User: The target is 50S ribosomal protein L18e from Archaea.

Target sequence: MEKMKHGPENIQTLKLVTKLNKKKGLWRRVSEILCASRRRRPEMNVGRLARVTKAGDIAVLPGKLLSGGEIGHAVTIGCMGASAAAKKKVEAAKGKVVALAVLFEKHADGKGVRLLK

Starting antibody Fv, with heavy chain (HC) and light chain (LC) each numbered sequentially: VH: DVQLQESGPSLVKPSQTLSLTCSVTGDSIKTDNWSWIRKFPGNRLEYMGYVSLSGRPTYNPSLKSRISITRDTSKNQYYLDLNSVTTEDTATYYCANDEGEYWGQGTLVTVSA VL: DIVLTQSPATLSVTPGNSVSLSCRASQSVGANLHWYQQKSHESPRLLIKFVNRRASGIPSRFSGSGSGTDFTLSINSVETEDFGMYFCQQLKSSSYTFGGGTKLEIK

Folding the sequences together gives this model.
């Protein structure tokens, strides 16, 4: 298991990281990003999400989804957090914004999941 | 396993409100978008609308003045209300999750005097 | 509104042969297109999501292709359990329109 490198996290984040660190590939890389500094976690606007994804993509963002821009196709994205406006925009395009743990439970093997930074 | 079950009346009189319940087991309704679809005589399908995992509805514009889709997360159920029905609303009504991976068995609702 | 036109309306095929079903949209839907199968007395079944992504549990003999306005569902080596109705659905507009369907029947 990869150790947390910076300050204490809440217990739910630590439990998630422990589960992810047991995996190889995508979820291991997600675990590594979460174990780094919280300031180094990615942030991404909805507009950039739209540019880097295609309809039906499943993506993980080990950071925060922000509301800037527009998205016109369905994406399922798991993230550490999302503004209410970002959720609204993604859901208006028939997409889904879910917690990282929920995305992991449904896609534990990482197949077909894109890591966004 | 996720299972969906429609329930409600099989006969509704014109001008009344058609009210249906979809009961979901095997998953929380907070984790997906949940739809109502109907099939008319003659095999024509119509998407009616959905309620998002955040509880926000989106409706087919052709129905927006008459339709309401709501949910109760404590009961793990979501609902269809269709106001001011006519005989043209006679159809088999299905509940389904967002991508159509899970469907109820469907319930025939007949609108007649 | 976006109209989906499926052709042919009926397709007769001998089991073992391959077929292609057409769905054409009145305006571009990008990759926002699903395919469903519905057999008599059953609920619809998702086959293909987003043009070319097989849904879970769908045999590899089913595949989808196309983009924009012109889409195809292909069934290689049709089996007897494949007979029934096939519908496309667009996901670009909030009407989420279905096509009129293609009936696949035994020749």
């Amino acid at each position: 298991m990869e150790k947390m490198k910076h300050g204490p996290e809440n217990i739910q984040t630590l439990k998630l990281v422990t589960k992810l660190n047991k995996k190889k590939g995508l979820w291991r890389r997600v675990s590594e990003i979460l174990c780094a500094s919280r300031r180094r976690r990615p942030e991404m606007n909805v507009g950039r999400l739209a540019r880097v994804t295609k309809a039906g993509d499943i993506a993980v963002l080990p950071g925060k989804l922000l509301s800037g821009g527009e998205i016109g196709h369905a994406v399922t994205i798991g993230c550490m957090g999302a503004s209410a406006a970002a959720k609204k925009k993604v859901e208006a395009a028939k997409g889904k914004v879910v917690a990282l743990a929920v995305l992991f439970e449904k896609h534990a093997d990482g197949k077909g999941v894109r890591l966004l930074k | 396993d996720v299972q969906l079950q429609e329930s409600g009346p099989s006969l509704v009189k014109p001008s009344q409100t058609l009210s249906l319940t979809c009961s979901v087991t095997g998953d929380s309704i907070k984790t997906d978008n949940w739809s109502w679809i109907r099939k008319f005589p003659g095999n024509r399908l119509e998407y009616m609308g959905y309620v998002s995992l955040s509880g926000r509805p989106t409706y087919n514009p052709s129905l927006k003045s008459r339709i309401s889709i709501t949910r109760d997360t404590s009961k793990n159920q979501y609902y269809l209300d269709l106001n001011s029905v006519t005989t043209e609303d006679t159809a088999t009504y299905y509940c389904a999750n967002d991508e159509g991976e899970y469907w109820g068995q469907g319930t025939l609702v007949t609108v007649s005097a | 509104d976006i109209v989906l036109t499926q052709s042919p309306a009926t397709l007769s095929v001998t089991p073992g042969n391959s077929v292609s079903l057409s769905c054409r949209a009145s305006q571009s839907v990008g990759a926002n297109l699903h395919w469903y199968q519905q057999k008599s007395h059953e609920s619809p079944r998702l086959l293909i999501k987003f043009v070319n992504r097989r849904a879970s549990g769908i045999p590899s003999r089913f595949s989808g292709s196309g983009s924009g306005t012109d889409f195809t569902l292909s069934i290689n080596s049709v089996e007897t359990e494949d007979f029934g109705m096939y519908f496309c659905q667009q996901l670009k507009s909030s009407s989420y329109t279905f096509g009129g369907g293609t009936k696949l029947e035994i020749k």

Model: All structures and binding changes here are a computational model's predictions, not experimental observations.

User: Is LC alanine 31 to leucine likely to hurt the interaction with the target?

Model: No, the predicted interaction stays about the same. Neither side chain makes steady contact from this CDR-L1 position, so the extra bulk seems to have nothing to grip. A salt bridge appears elsewhere, between HC Glu99 and target Lys96, without a clear benefit. The starting design remains the best design so far.

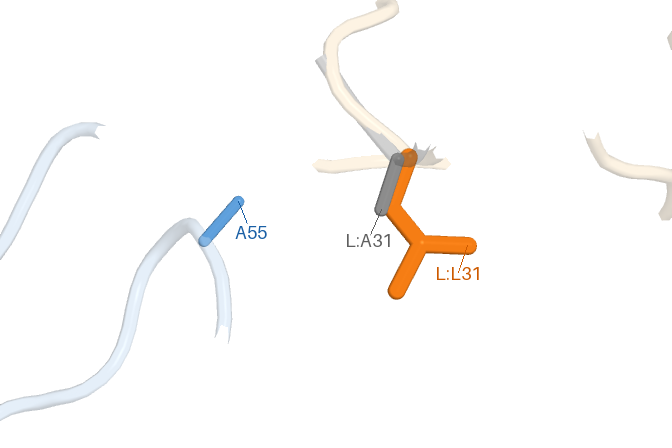
LC alanine 31 to leucine near target Ala55, with the old side chain gray, the new one orange and target residues blue. Each close-up shows one of several predicted models, with close polar atoms joined by dashes; some don't hold up in repeat predictions, and the text doesn't count them.

User: Does the binder bind better with LC asparagine 32 to leucine?

Model: No, it is predicted to bind worse. Asn32, also in CDR-L1, only grazes target Ala55, yet with leucine the model cannot place the antibody confidently. So faint a contact does not explain the decline, though a polar side chain may help support the loop. Asn32 stays.

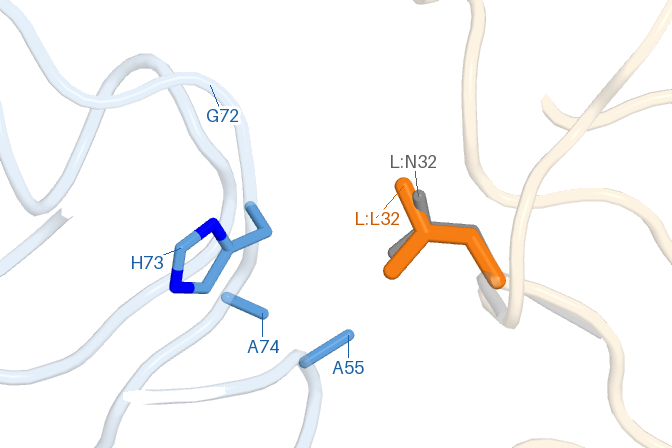
LC asparagine 32 to leucine, laid onto the earlier pose, with target Ala55, Gly72, His73 and Ala74.

User: Evaluate the effect of LC phenylalanine 50 to leucine on affinity.

Model: Predicted affinity decreases sharply. Phe50 in CDR-L2 rests against Ala55 and Gly56 of a target loop, and the leucine variant has no reliable pose. Such small residues leave the backbone exposed, which probably suits a flat ring better than a branched side chain. The edit is dropped.

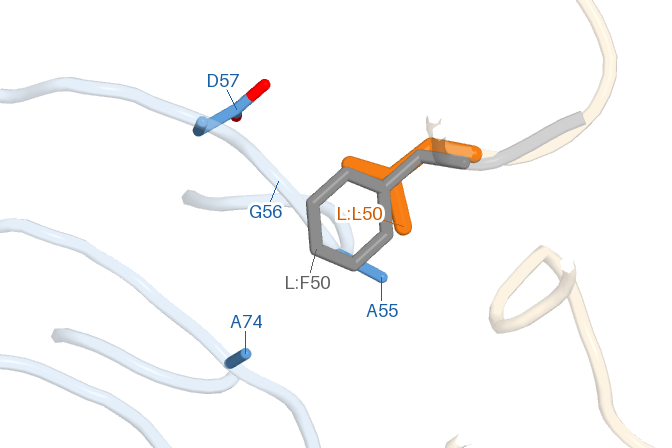
LC phenylalanine 50 to leucine, laid onto the earlier pose, with target Ala55, Gly56, Asp57 and Ala74.

User: What would you anticipate from HC serine 54 to alanine, HC arginine 56 to tyrosine and LC tyrosine 96 to leucine together?

Model: A large decline in predicted binding. In CDR-H2, Ser54 hydrogen-bonds to Glu91 on a target helix, while Arg56 forms a salt bridge with that glutamate and lies against target Lys88. LC Tyr96 in CDR-L3 leans on target Lys94. The variant has no trustworthy pose. Removing a hydroxyl and a positive charge from around Glu91 is a plausible cause, but no single edit can be blamed. None is kept.

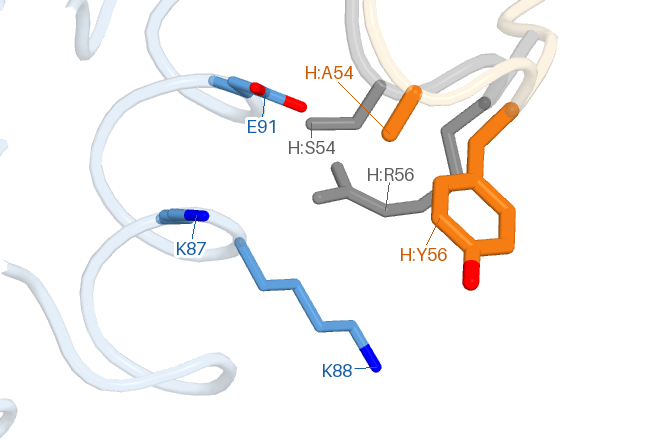
HC arginine 56 to tyrosine and serine 54 to alanine, laid onto the earlier pose, with target Lys87, Lys88 and Glu91.

User: After HC serine 54 to aspartate alone, does binding go down?

Model: Yes, predicted binding goes down steeply. Serine's hydrogen bond to target Glu91 gives way to an uncertain pose. Aspartate, like alanine, lacks the donor hydroxyl, and it also brings a negative charge that probably repels the glutamate. Ser54 stays.

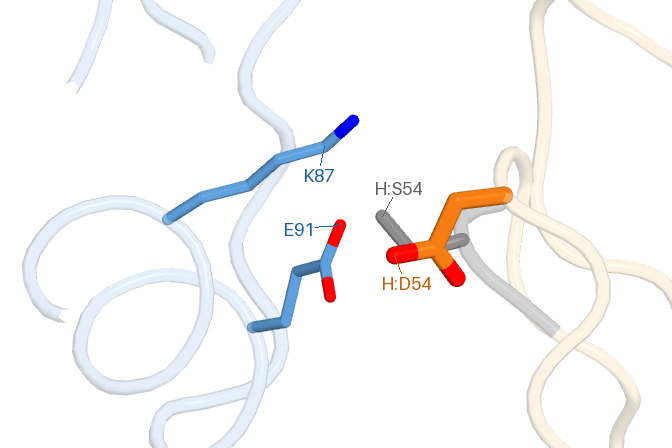
HC serine 54 to aspartate, with target Lys87 and Glu91.

User: Would HC aspartate 32 to glutamate be likely to hurt the interaction?

Model: No, the model expects about the same binding. Asp32 in CDR-H1 forms a salt bridge with Lys96 on a target strand. The longer glutamate keeps it and also reaches target Lys106, while HC Glu99 pairs with Lys96. However, HC Tyr50 loses its packing on target Lys94, and HC Arg56 its packing on target Lys88. The gains and losses may cancel, and the starting design is still the best design so far.

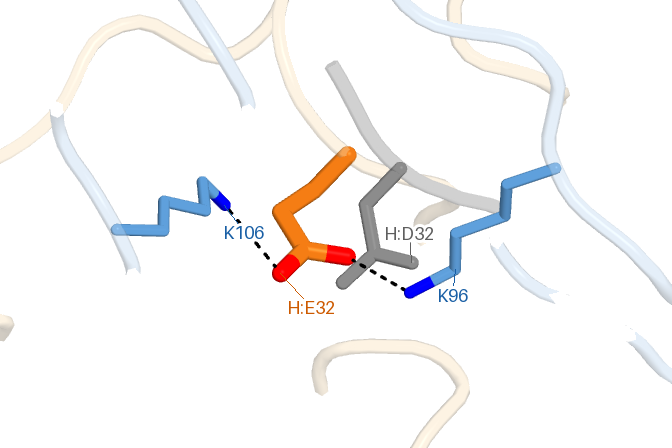
HC aspartate 32 to glutamate, with target Lys96 and Lys106.

User: Is binding better with HC glutamate 99 to tryptophan?

Model: Yes, it is predicted to be better. Glu99 in CDR-H3 only brushes target Lys96, whereas tryptophan lightly touches target Gly56, Ala74, Thr76 and Lys94. Its broad ring may cover surface that glutamate leaves open. The contacts do not fully explain the gain, since HC Tyr50 and Arg56 lose their packing on target Lys94 and Lys88, and LC Arg53 loses a hydrogen bond to the backbone of target Gly56. This becomes the best design so far, and Trp99 carries forward.

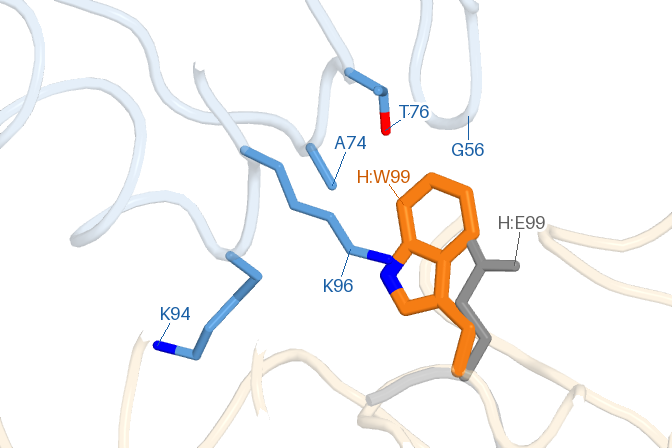
HC glutamate 99 to tryptophan, with target Gly56, Ala74, Thr76, Lys94 and Lys96.

User: Evaluate how HC asparagine 33 to aspartate, HC serine 54 to asparagine and LC alanine 31 to proline together affect affinity.

Model: Computed affinity decreases greatly. In the best design so far, HC Asn33 of CDR-H1, HC Ser54 and LC Ala31 only skim target Lys96, Glu91 and Ala55, respectively. With the edits, the model finds no convincing placement. Asparagine may fit poorly where serine sits, or proline may distort CDR-L1, but the effects cannot be separated. All are discarded.

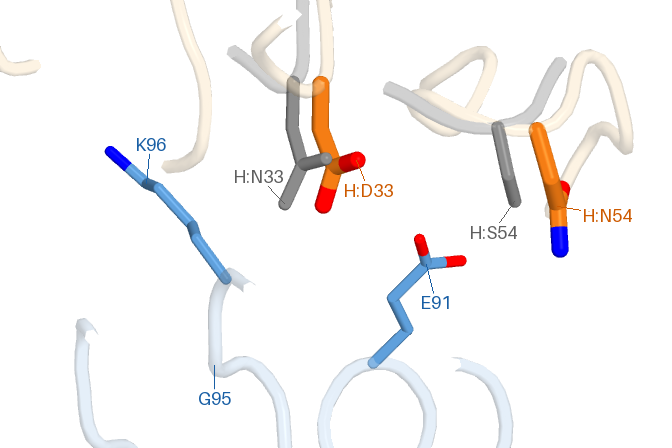
HC asparagine 33 to aspartate and serine 54 to asparagine, laid onto the earlier pose, with target Glu91, Gly95 and Lys96.

User: If you tried HC aspartate 27 to glutamate, what would you expect?

Model: Essentially no change in predicted binding. Either acid at this CDR-H1 position forms a salt bridge with Lys106 on a target helix. Lysine's flexibility probably accommodates both lengths. The best design so far keeps Asp27.

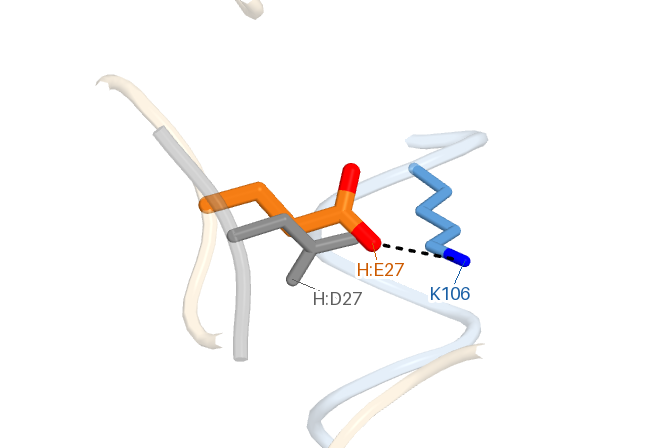
HC aspartate 27 to glutamate, with target Lys106.

User: Does binding go down after HC threonine 31 to glutamate, HC asparagine 97 to tyrosine and HC tryptophan 99 to tyrosine?

Model: Yes, it goes down a long way in the prediction. Thr31 in CDR-H1 sits against target Val102 and hydrogen-bonds to target Lys106. In CDR-H3, Asn97 has no lasting target contact and Trp99 has only its light ones. The variant's pose is unreliable. Glutamate could pair with a lysine but may be a poor replacement for threonine's methyl group beside valine, and either tyrosine could also be responsible. These edits are set aside.

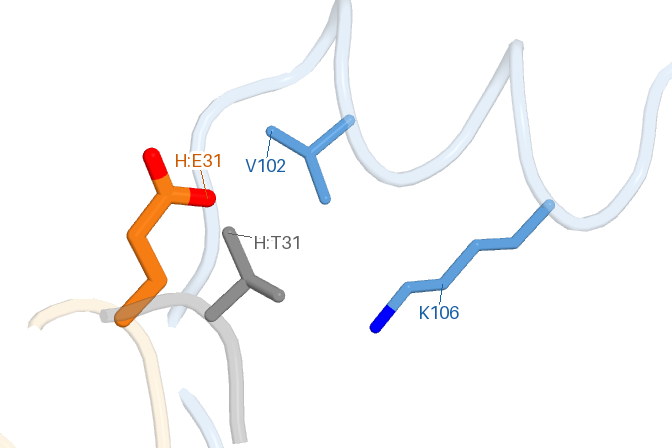
HC threonine 31 to glutamate, laid onto the earlier pose, with target Val102 and Lys106.

User: Is HC serine 52 to proline likely to harm the interaction?

Model: No, predicted binding holds about steady. Ser52 in CDR-H2 has only slight contact with target Glu91 in this design, and proline's ring settles against it. HC Asn33 and Tyr50 gain hydrogen bonds to the target backbone at Gly95 and Glu91, respectively, and HC Tyr47 gains one to target Lys94. The added contacts bring no clear advantage, so Ser52 stays.

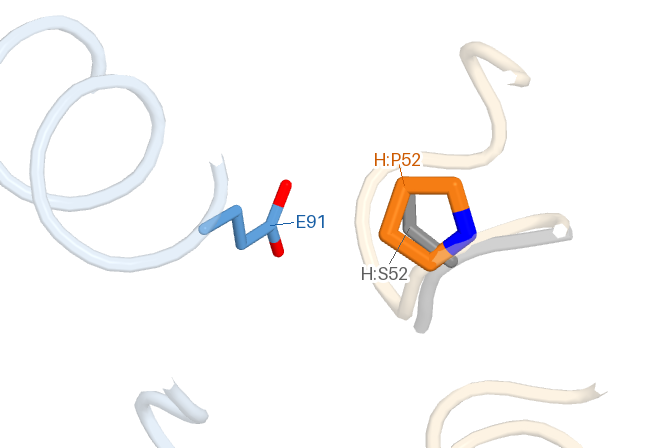
HC serine 52 to proline, with target Glu91.

User: Does the antibody bind better with LC phenylalanine 50 to arginine?

Model: No, the prediction is far worse. Phe50 now lies over target Ala55, Gly56 and Ala74, and with arginine no dependable pose emerges, even though target Asp57 is nearby as a possible partner. Since both a hydrophobic and a charged replacement fare badly, the aromatic ring itself seems to matter. Phe50 is retained.

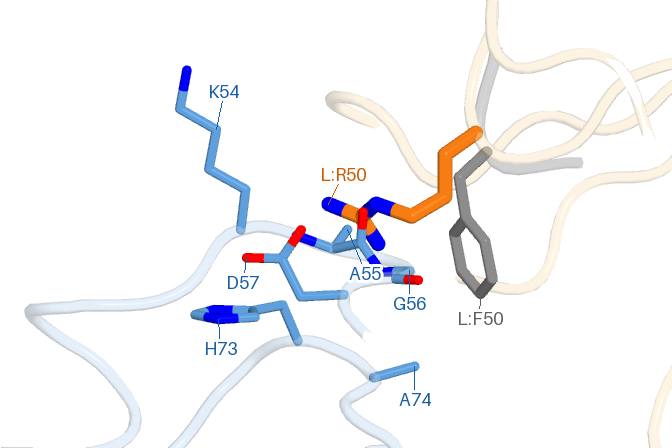
LC phenylalanine 50 to arginine, laid onto the earlier pose, with target Lys54, Ala55, Gly56, Asp57, His73 and Ala74.

User: Evaluate the effect on affinity of HC leucine 53 to valine.

Model: Predicted affinity increases greatly. Leu53 in CDR-H2 makes glancing contacts with target Glu91, Lys96, Val97 and Val98, while valine packs directly against Lys96. HC Asn33 also settles against that lysine, and HC Tyr50 regains its packing on target Lys94 and its hydrogen bond to the backbone of Glu91. The shorter side chain may let the heavy chain seat more closely on the target strand. This is now the best design so far, carrying Val53 and Trp99.

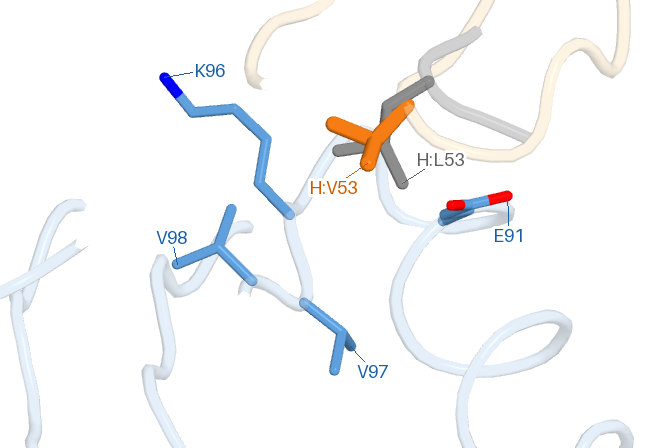
HC leucine 53 to valine, with target Glu91, Lys96, Val97 and Val98.

User: What outcome would you anticipate for HC aspartate 32 to threonine, LC alanine 31 to valine and LC asparagine 32 to aspartate together?

Model: A steep predicted decline. The antibody shifts on the target. HC Asp32's salt bridge to target Lys96 disappears, and threonine instead rests on target Pro8 and hydrogen-bonds to the backbone of Asn10. LC Asn32 grazes target Ala55, Gly72 and His73, whereas the aspartate packs and pairs with target Lys15. LC position 31 has no steady contact either way.

HC Asn33 and Asp98 also lose their packing on Lys96, and Asp98 loses its salt bridge to target Lys94. Removing one acid and adding another elsewhere may favor a different, poorer site, but no edit is isolated and none is kept.

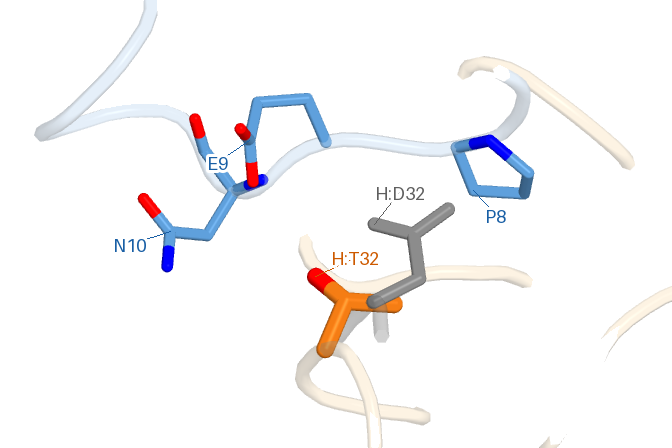
HC aspartate 32 to threonine, with the old binder laid onto the new pose, beside target Pro8, Glu9 and Asn10.

User: After HC proline 57 to isoleucine, HC aspartate 98 to leucine and LC tyrosine 96 to aspartate, is binding going down?

Model: No, predicted binding goes up instead. HC position 57 in CDR-H2 has no steady target contact before or after. HC Asp98 in CDR-H3 forms salt bridges with target Lys94 and Lys96, makes a backbone hydrogen bond with Lys94 and lies against Lys96. Leucine trades these for packing on Lys94. On the light chain, Tyr96's packing on Lys94 becomes a salt bridge from aspartate.

HC Trp99 and LC Leu91 gain hydrogen bonds with Lys94, although Trp99 no longer packs on it. HC Asp32 gains packing on Lys96 as HC Asn33 and Val53 lose theirs. The chains appear to swap roles around Lys94, with leucine against its hydrocarbon stem and aspartate at its charged tip. That may be a better fit, but the credit belongs to the edits as a group, and all carry forward.

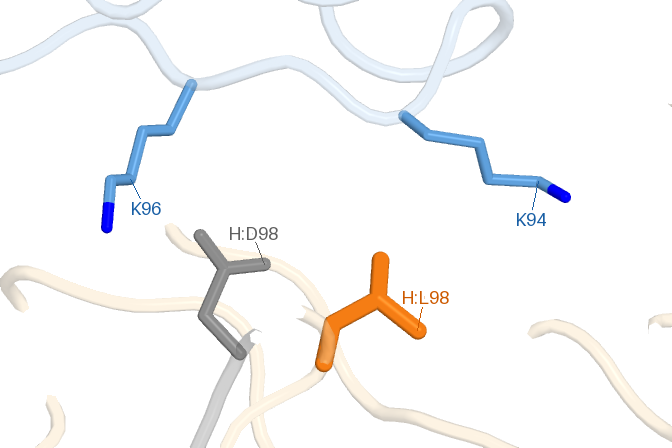
HC aspartate 98 to leucine, with target Lys94 and Lys96.

User: Which design is best overall, and what does this target want from a binder?

Model: The best has HC Val53, Ile57, Leu98 and Trp99 with LC Asp96. It is predicted to bind far better than the start, with a confidently modelled interface.

Final sequence: VH: DVQLQESGPSLVKPSQTLSLTCSVTGDSIKTDNWSWIRKFPGNRLEYMGYVSVSGRITYNPSLKSRISITRDTSKNQYYLDLNSVTTEDTATYYCANLWGEYWGQGTLVTVSA VL: DIVLTQSPATLSVTPGNSVSLSCRASQSVGANLHWYQQKSHESPRLLIKFVNRRASGIPSRFSGSGSGTDFTLSINSVETEDFGMYFCQQLKSSSDTFGGGTKLEIK

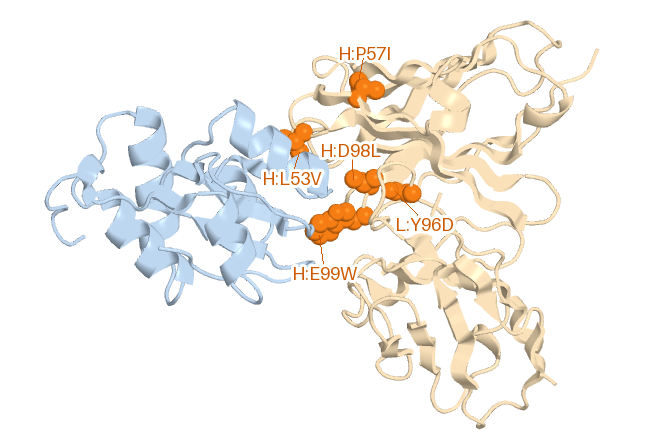
The whole final complex, with the target pale blue, the binder pale orange and side chains that differ from the start as orange spheres.

The predictions favor giving the target's lysines both acidic partners and nonpolar cover. Lys94 is central, held by LC Asp96, HC Leu98 and HC Tyr50. Lys96 takes an acid at HC 32, and Lys106 one at HC 27, with aspartate and glutamate about equal at each. HC Thr31 links Lys106 and Val102.

Target Glu91 is served by hydrogen-bond donors and positive charge from HC Ser52, Ser54 and Arg56, although position 52 tolerates proline. Next to these, compact valine is favored over leucine at HC 53. The target surface around Ala55, Gly56 and Ala74 suits the aromatic rings of LC Phe50 and HC Trp99, with LC Arg53 pairing with target Asp57.

The predictions argue against an acid at HC 54, leucine or arginine at LC 50, and leucine at LC 32. Every variant replacing HC Ser54 fares badly, though only aspartate is tested alone. Extra bulk at LC 31 offers no predicted benefit, and added contacts do not by themselves mean stronger predicted binding.